# Nanobody design against a bacterial VOC domain-containing protein

The surface covered by this nanobody combined β-strands with neighboring loops, and offered a mixture of aromatic, aliphatic, polar and charged side chains. It belonged to a bacterial VOC domain-containing protein, of which the sequence below may be a single domain.

Target: MVPQTQGIAFNLDADAFITFGRSLPGAIRDPSGQPLELHHIVDFDLCWAFNLTDPWGNHYELNCYEYERIRRELVEARNVEPQRYWPRGD

Starting nanobody (VHH): DVQLVESGGGLVQPGGSLRLSCAASGDTSLINAMGWYRQAPGKQRELVATIIFSGGTNYADSVKGRFTISRDNAKNTVYLQMNSLRPEDTAVYYCNAFVWSSSGTYKNYWGQGTLVTVSS

Computed backbone of the complex, before any changes:
Amino acid sequence: MVPQTQGIAFNLDADAFITFGRSLPGAIRDPSGQPLELHHIVDFDLCWAFNLTDPWGNHYELNCYEYERIRRELVEARNVEPQRYWPRGD
Amino acid sequence: DVQLVESGGGLVQPGGSLRLSCAASGDTSLINAMGWYRQAPGKQRELVATIIFSGGTNYADSVKGRFTISRDNAKNTVYLQMNSLRPEDTAVYYCNAFVWSSSGTYKNYWGQGTLVTVSS
């Protein structure tokens, strides 16, 4: 893995992604420096993702492509309203 | 803030090709995804193609196999290669960016659009 000035993406399997999501909130920060929370999860339709930052401002994306499993076992199971990328038309 | 400028639109015959560009400027380090939408007269704006931070792409069914979204990170630019164009692809094409804001939410930014006309 080669560090980038704009950040790094990690593809997690569903077990790891769910474990991470269930641990929130904790010490992990979102890009605004506030505690990362489960409802910050992003629905990209092809995958689910969390965006986080380290103390130096590096952006990390954690994603999981096992879409239906995350939807059922994390999002619906915890009654979460995710962030949606694909906005409705004007 | 992020600013988006589309280019590459024009008049083309059915079966032809065009390549749209969307150059992003401003606070581009917070861009989480970019995409193309289009709006034909009298219709709602519809999603055409997206590319997310990690590189994954997604397409509307109506353009699969004909359109390709790509990204050049060095130029902060996203492209839409449109092949085998049809009259029903006629629309104003808008670039969109999905950006993490300092207020702790995501915001959508839009370009002003570029017109694509496909007609014989």

All structures and outcomes here were computed, and none was measured in an experiment. Residues are numbered sequentially along each chain, not by an antibody scheme. Each step introduced mutations into the best binder so far, called the reference, and was compared with it.

## 1. I31F, S54A and N58A

Together, I31F in CDR1 and S54A and N58A in CDR2 were predicted to impair binding. Binder S54 had hydrogen-bonded to target E61, whereas alanine, lacking the hydroxyl, packed against target A9. Binder A58 settled against target L46, which the asparagine had only grazed, and position 31 made no stable contact in either form.

The pose shifted as well. Among other changes, binder Y37 traded target P87 for Y85 and a hydrogen bond to D45, and binder T50 left target Y85. The missing bond to target E61 was a plausible cost, but no mutation was isolated. The starting design remained the reference.

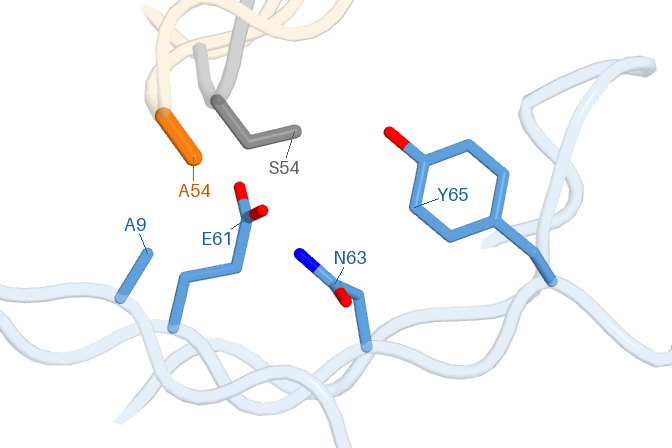
S54A near target A9, E61, N63 and Y65, with the old side chain in gray, the new one in orange and target residues in blue. Only one of the repeated predictions is pictured each time, with dashes for its possible hydrogen bonds; some don't hold up in repeat predictions, and the text doesn't count them.

## 2. N32F, A33R and I52W

The combination of N32F and A33R in CDR1 with I52W in CDR2 was far inferior by the score. In the reference, binder N32 and I52 both lay against target F44, N32 also hydrogen-bonded to target N51, and binder A33 touched target Y85. The variant could not be placed reliably and was dropped. Enlarging all three side chains may have crowded this aromatic patch, though the step could not show which was responsible.

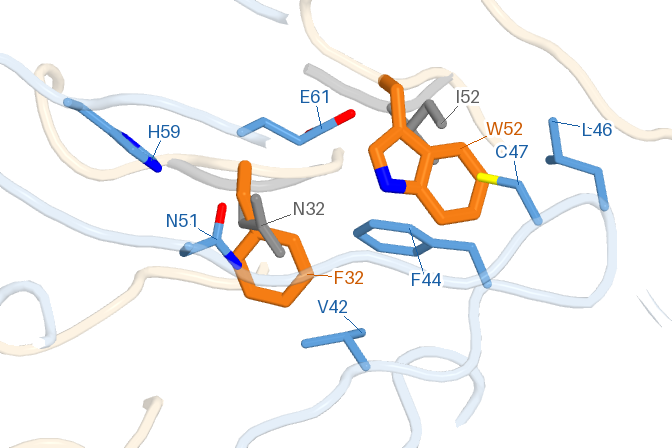
I52W and N32F laid onto the earlier design's pose, near target F44, L46, N51 and H59.

## 3. S103P

S103P in CDR3 left predicted binding about the same. The serine had no persistent partner, while the proline rested against target D30, L36 and H40. Meanwhile binder W100 gave up target D30, P31 and its hydrogen bond to S32, packing instead on target N51, L52 and T53. Proline restricts the backbone and may have reshaped the loop, exchanging one set of contacts for another of similar worth. It was not kept.

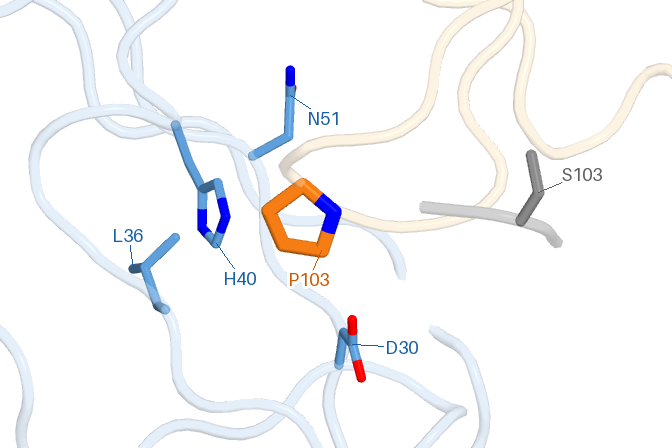
S103P near target D30, L36, H40 and N51, with the old binder laid onto the new pose.

## 4. N32F

On its own, N32F in CDR1 was predicted to improve binding. The asparagine's contact with target F44 and hydrogen bond to N51 gave way to a ring packed against target P31, N51 and H59. Binder S54 also gained a backbone hydrogen bond to target E61.

Proline and histidine rings make good partners for an aromatic side chain, and this packing probably outweighed the lost polar contact. The result also pointed to A33R, I52W or the combination as the trouble in step 2. This variant became the reference.

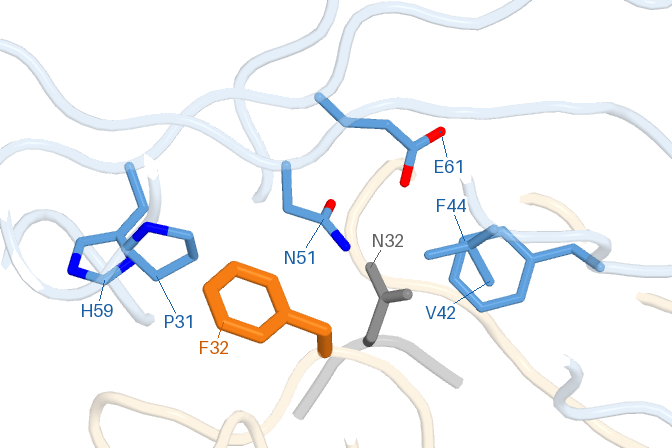
N32F among target P31, V42, F44, N51, H59 and E61.

## 5. W100I

W100I in CDR3 was expected to hurt badly. The tryptophan had spread across target D30, P31 and H40 and hydrogen-bonded to target S32; with isoleucine, no dependable pose emerged. Isoleucine is hydrophobic too, but has neither the broad flat face nor the polar NH of an indole, so the site probably needed more than a greasy side chain. W100 stayed.

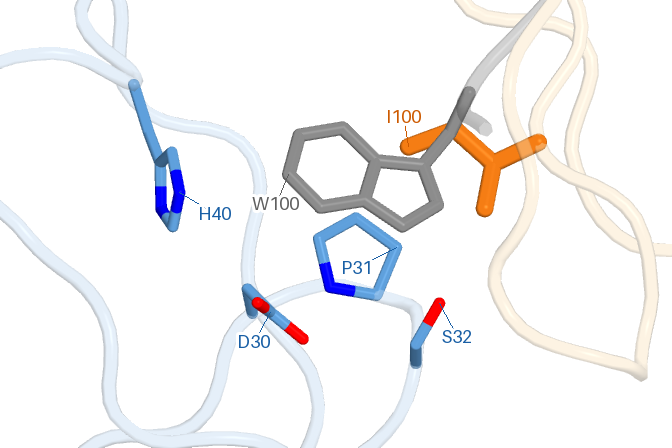
W100I laid onto the earlier design's pose, beside target D30, P31, S32 and H40.

## 6. S54Q

A large drop in predicted binding followed S54Q in CDR2. The serine had held target E61 through both its side chain and its backbone, and the glutamine variant had no trustworthy placement. Glutamine can form hydrogen bonds, but its polar group sits farther out. This close approach to the target strand seemed to call for a short donor, and serine was retained.

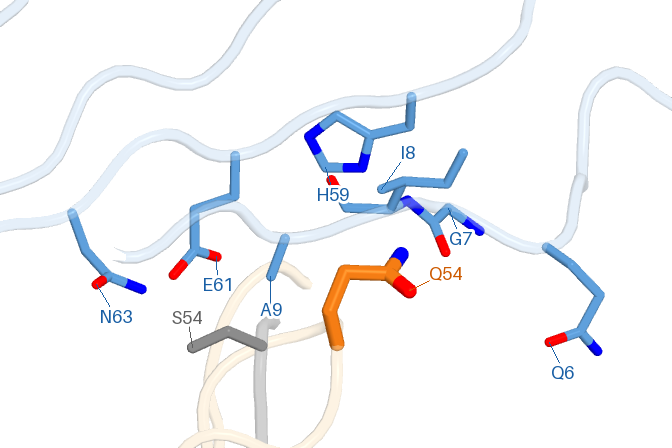
S54Q near target G7, A9, H59, E61 and N63.

## 7. F98N

By the score, F98N in CDR3 was far inferior. The phenylalanine had nestled among target V42, F44, R84 and Y85, of which asparagine reached only Y85. Binder I52 also lost target L46. New contacts from binder N58, T105 and W110, to target L46, Q83 and P87 respectively, did not compensate. A small polar amide probably left this largely hydrophobic cluster underfilled, and the mutation was discarded.

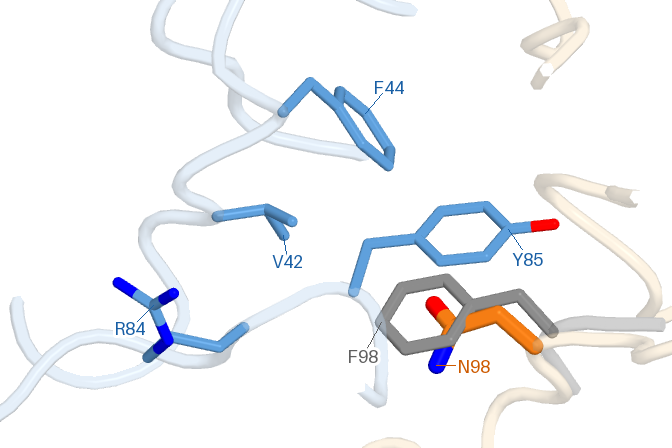
F98N with target V42, F44, R84 and Y85.

## 8. T50L, G56F and G104N

T50L and G56F in CDR2, joined by G104N in CDR3, were predicted to impair binding severely. Binder T50 had packed against target Y85, G56 had brushed target L46 and Y65, and G104 had brushed target H40. The model found no convincing pose for the variant. Added bulk in CDR2 or reduced backbone freedom at the glycines might have been responsible, but the effects could not be separated. None was carried forward.

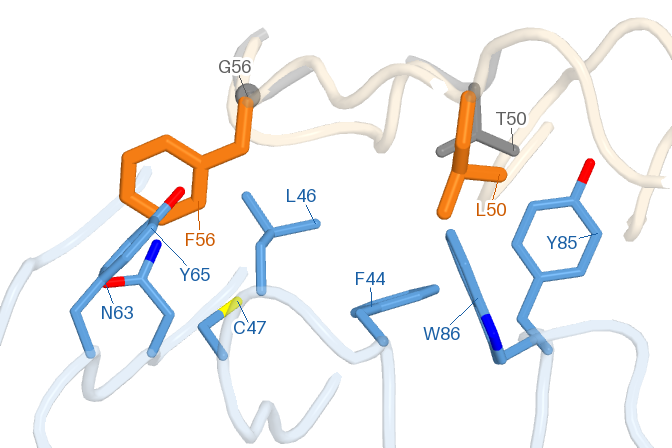
G56F and T50L laid onto the earlier design's pose, near target F44, L46, Y65, Y85 and W86.

## 9. I52T

The CDR2 mutation I52T was expected to hurt. Isoleucine had spanned target F44 and L46, while threonine kept only F44. Binder N58 picked up target L46, but binder S54 lost its backbone bond to target E61. Threonine has the same branching with less nonpolar surface, which likely made it a poorer match for these hydrophobic partners. The reference kept I52.

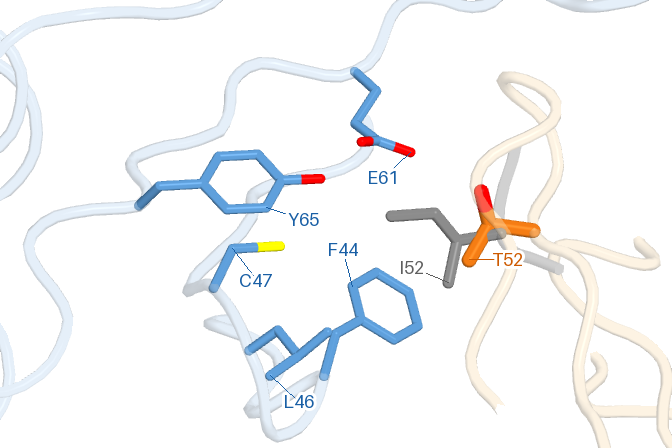
I52T near target F44, L46, C47, E61 and Y65.

## 10. M34Y

M34Y in CDR1 proved inferior by the score. Methionine had made only glancing contact with target Y85, and the tyrosine formed a backbone hydrogen bond to it, so the contacts did not explain the decline. This side chain usually points into a nanobody's core, where a larger ring might have fitted poorly. The mutation was set aside.

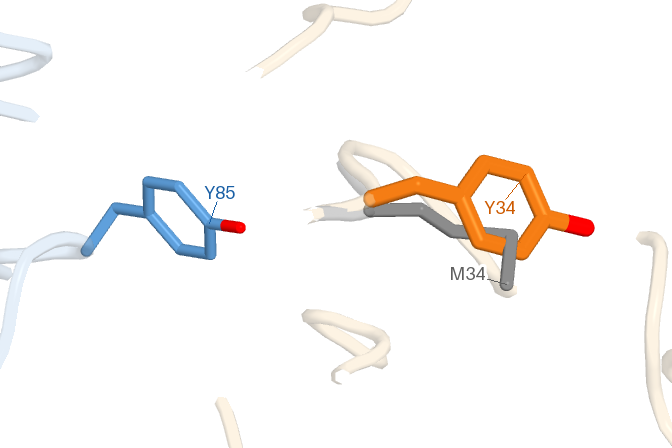
M34Y beside target Y85.

## 11. F32Q, A33P and S54A

Predicted binding fell sharply with F32Q and A33P in CDR1 plus S54A in CDR2. The original binder residues had supplied, in that order, packing on target P31, N51 and H59, contact with target Y85, and hydrogen bonds to target E61. The variant yielded no reliable complex. It removed a ring, constrained the backbone and deleted a hydroxyl all at once, so blame could not be assigned. The reference stood.

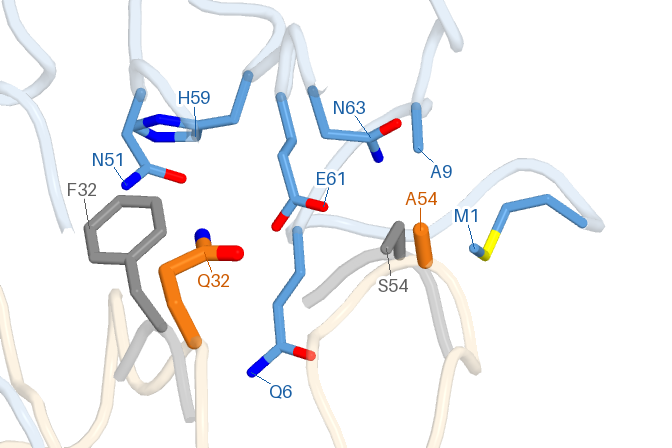
S54A and F32Q near target A9, N51, H59, E61 and N63.

## 12. F53T

F53T in CDR2 was predicted to impair binding. The ring had covered target G7, H59 and Y60, but threonine touched G7 alone. On either side of it, binder I52 lost target L46 and binder S54 lost its backbone bond to target E61. Glycine leaves a strand exposed for a flat ring to lie on, and that packing may have steadied the whole loop. F53 was retained.

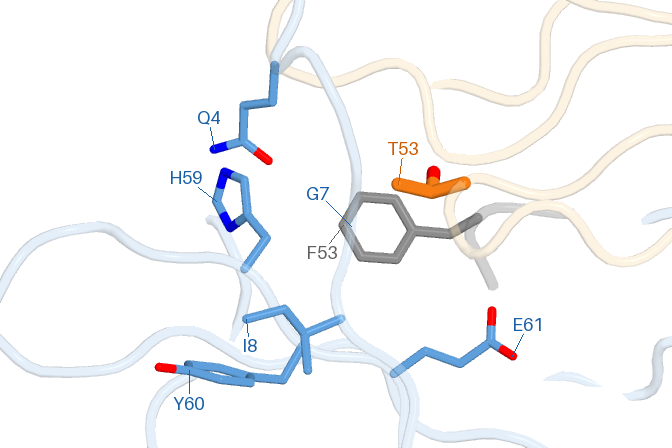
F53T near target G7, I8, H59, Y60 and E61.

## 13. A33Y

Alone, A33Y in CDR1 was expected to hurt greatly. The alanine had sat against target Y85, and the tyrosine variant could not be positioned with confidence. There was probably too little room for a ring, a reading consistent with the poor result of the step containing A33R. The reference was unchanged.

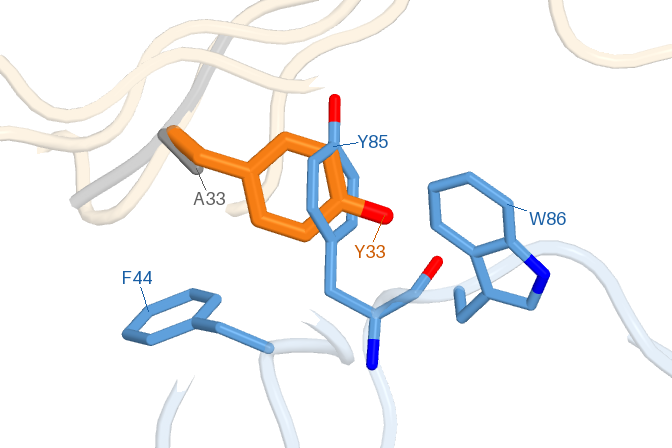
A33Y laid onto the earlier design's pose, next to target F44, Y85 and W86.

## 14. Y106F

The CDR3 variant Y106F was far inferior by the score. The tyrosine had packed on target V42 and Q83 and hydrogen-bonded to target N51; with phenylalanine, the pose became uncertain. Because the two residues differ only by a hydroxyl, the bond to target N51 was the likeliest loss, perhaps one that fixed the ring in place. Tyrosine stayed.

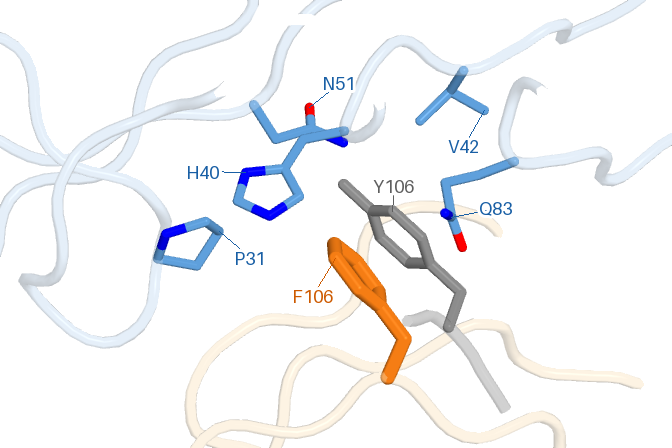
Y106F laid onto the earlier design's pose, near target H40, V42, N51 and Q83.

## 15. S29G, F98A and S102V

S29G in CDR1, with F98A and S102V in CDR3, was predicted to impair binding heavily. Binder S29 and S102 had only skimmed target H59 and S32, respectively, whereas F98 had filled the space among target V42, F44, R84 and Y85. No credible pose was obtained. Step 7 made loss of that ring the leading suspect, although F98A was not tested alone. All three mutations were dropped.

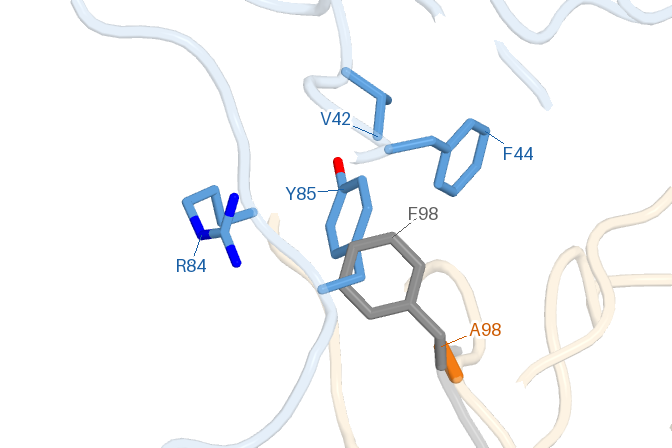
F98A with target V42, F44, R84 and Y85.

## 16. F32Y

F32Y in CDR1 was expected neither to help nor to hurt appreciably. Tyrosine preserved the packing on target P31 and N51 and turned the contact with target H59 into a hydrogen bond. Binder S54, however, lost its backbone bond to target E61. The gain and loss may have offset each other, and the reference kept phenylalanine.

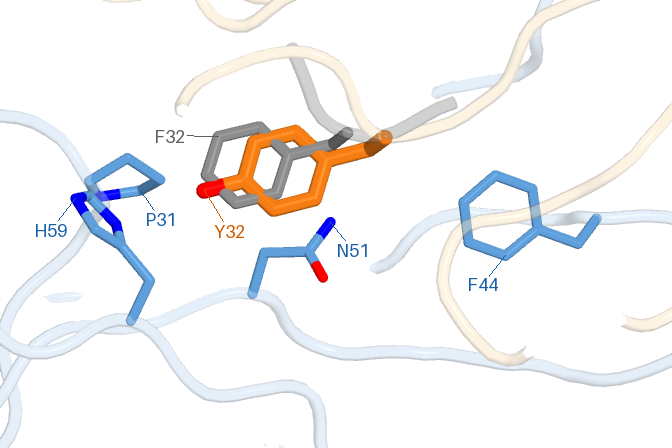
F32Y among target P31, F44, N51 and H59.

## 17. G104R

G104R in CDR3 was superior by the score. Glycine had scarcely reached target H40. Arginine formed salt bridges with target D30 and E37, packed along target Q34 and hydrogen-bonded to the backbone of target P35, while its own backbone bonded to target H40.

A long, positively charged side chain suited this acidic loop, and probably helped by engaging groups that glycine could not reach. Position 104 evidently did not require glycine. This variant, carrying N32F and G104R, became the reference.

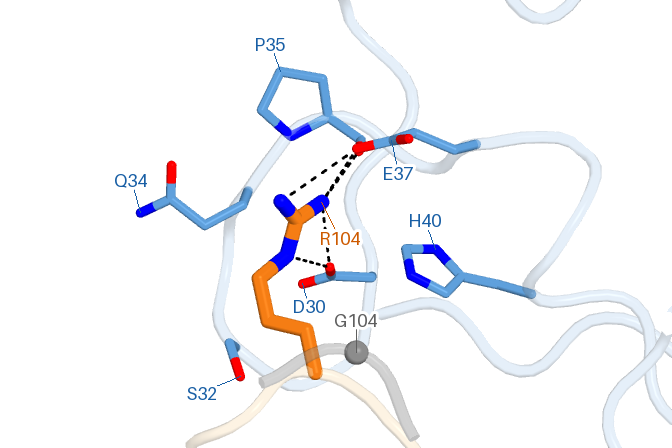
G104R with target D30, S32, Q34, P35, E37 and H40.

## 18. L30F, F32T and A33S

The CDR1 mutations L30F, F32T and A33S were together predicted to improve binding. Binder L30 had lightly touched target P31 and H59, and F30 packed on both as well as on target T53 and N58. Binder T32 kept only target N51 from the former ring's partners. Binder A33 had by then been touching target F44 and Y85, and S33 retained F44.

Elsewhere, binder S54 gained a hydrogen bond to target N63 and binder R104 gained packing on target S32. Binder G35 lost its backbone bond to target Y85, while binder Y37 and F53 left target P87 and Y60, respectively. The ring at position 30 appeared to take over from the one at 32, though no single mutation could be credited. All three were kept.

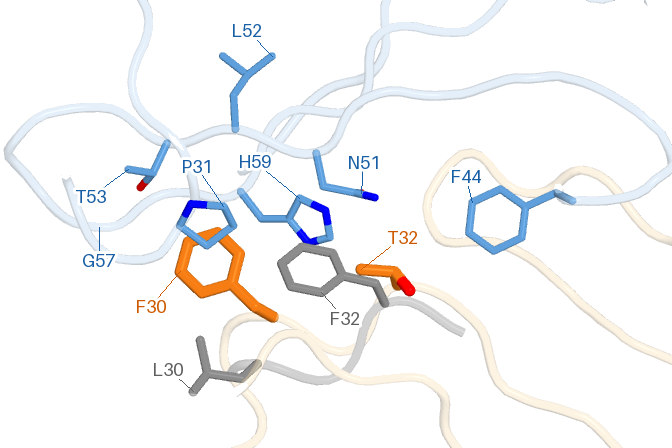
L30F and F32T near target P31, N51, T53, G57 and H59.

## The resulting design

The design from step 18 was the best overall. It differed from the start by L30F, N32T, A33S and G104R, was far superior to it by the score, and had a confidently predicted interface.

Final nanobody: DVQLVESGGGLVQPGGSLRLSCAASGDTSFITSMGWYRQAPGKQRELVATIIFSGGTNYADSVKGRFTISRDNAKNTVYLQMNSLRPEDTAVYYCNAFVWSSSRTYKNYWGQGTLVTVSS

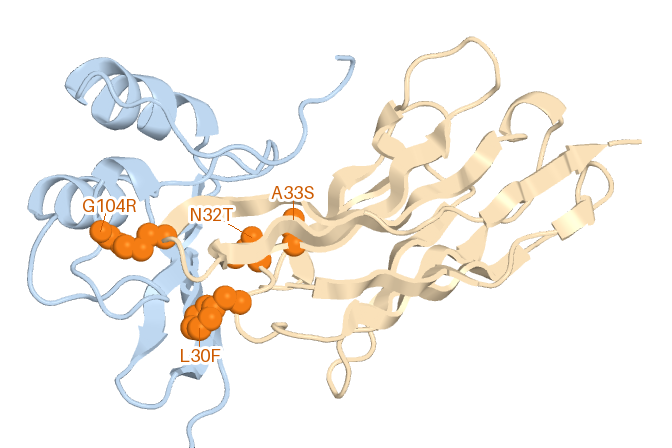
The whole final complex, with the target in pale blue, the binder in pale orange and side chains that differ from the start as orange spheres.

## What the predictions favored on this target

In CDR3, the predictions favored binder F98 against target R84 and Y85, W100 across target D30, P31 and H40, and Y106 with its hydroxyl available to target N51. Replacing any of these alone caused a large predicted loss. Arginine at binder position 104 added a charged partner for target D30 and E37.

In CDR2, they favored hydrophobic I52 against target F44, aromatic F53 over target G7 and H59, and the short hydroxyl of S54 at target E61 and N63. In CDR1, they favored a ring against target P31 and H59, supplied from binder position 32 or, in the best design, from position 30, along with a small residue at 33. Binder framework residues Y37, R45 and W110 packed on target W86 but were never varied.

The predictions argued against bulk at binder positions 33 and 34, a longer side chain at 54, small polar replacements at 52, 53 and 98, and loss of the indole at 100 or the hydroxyl at 106.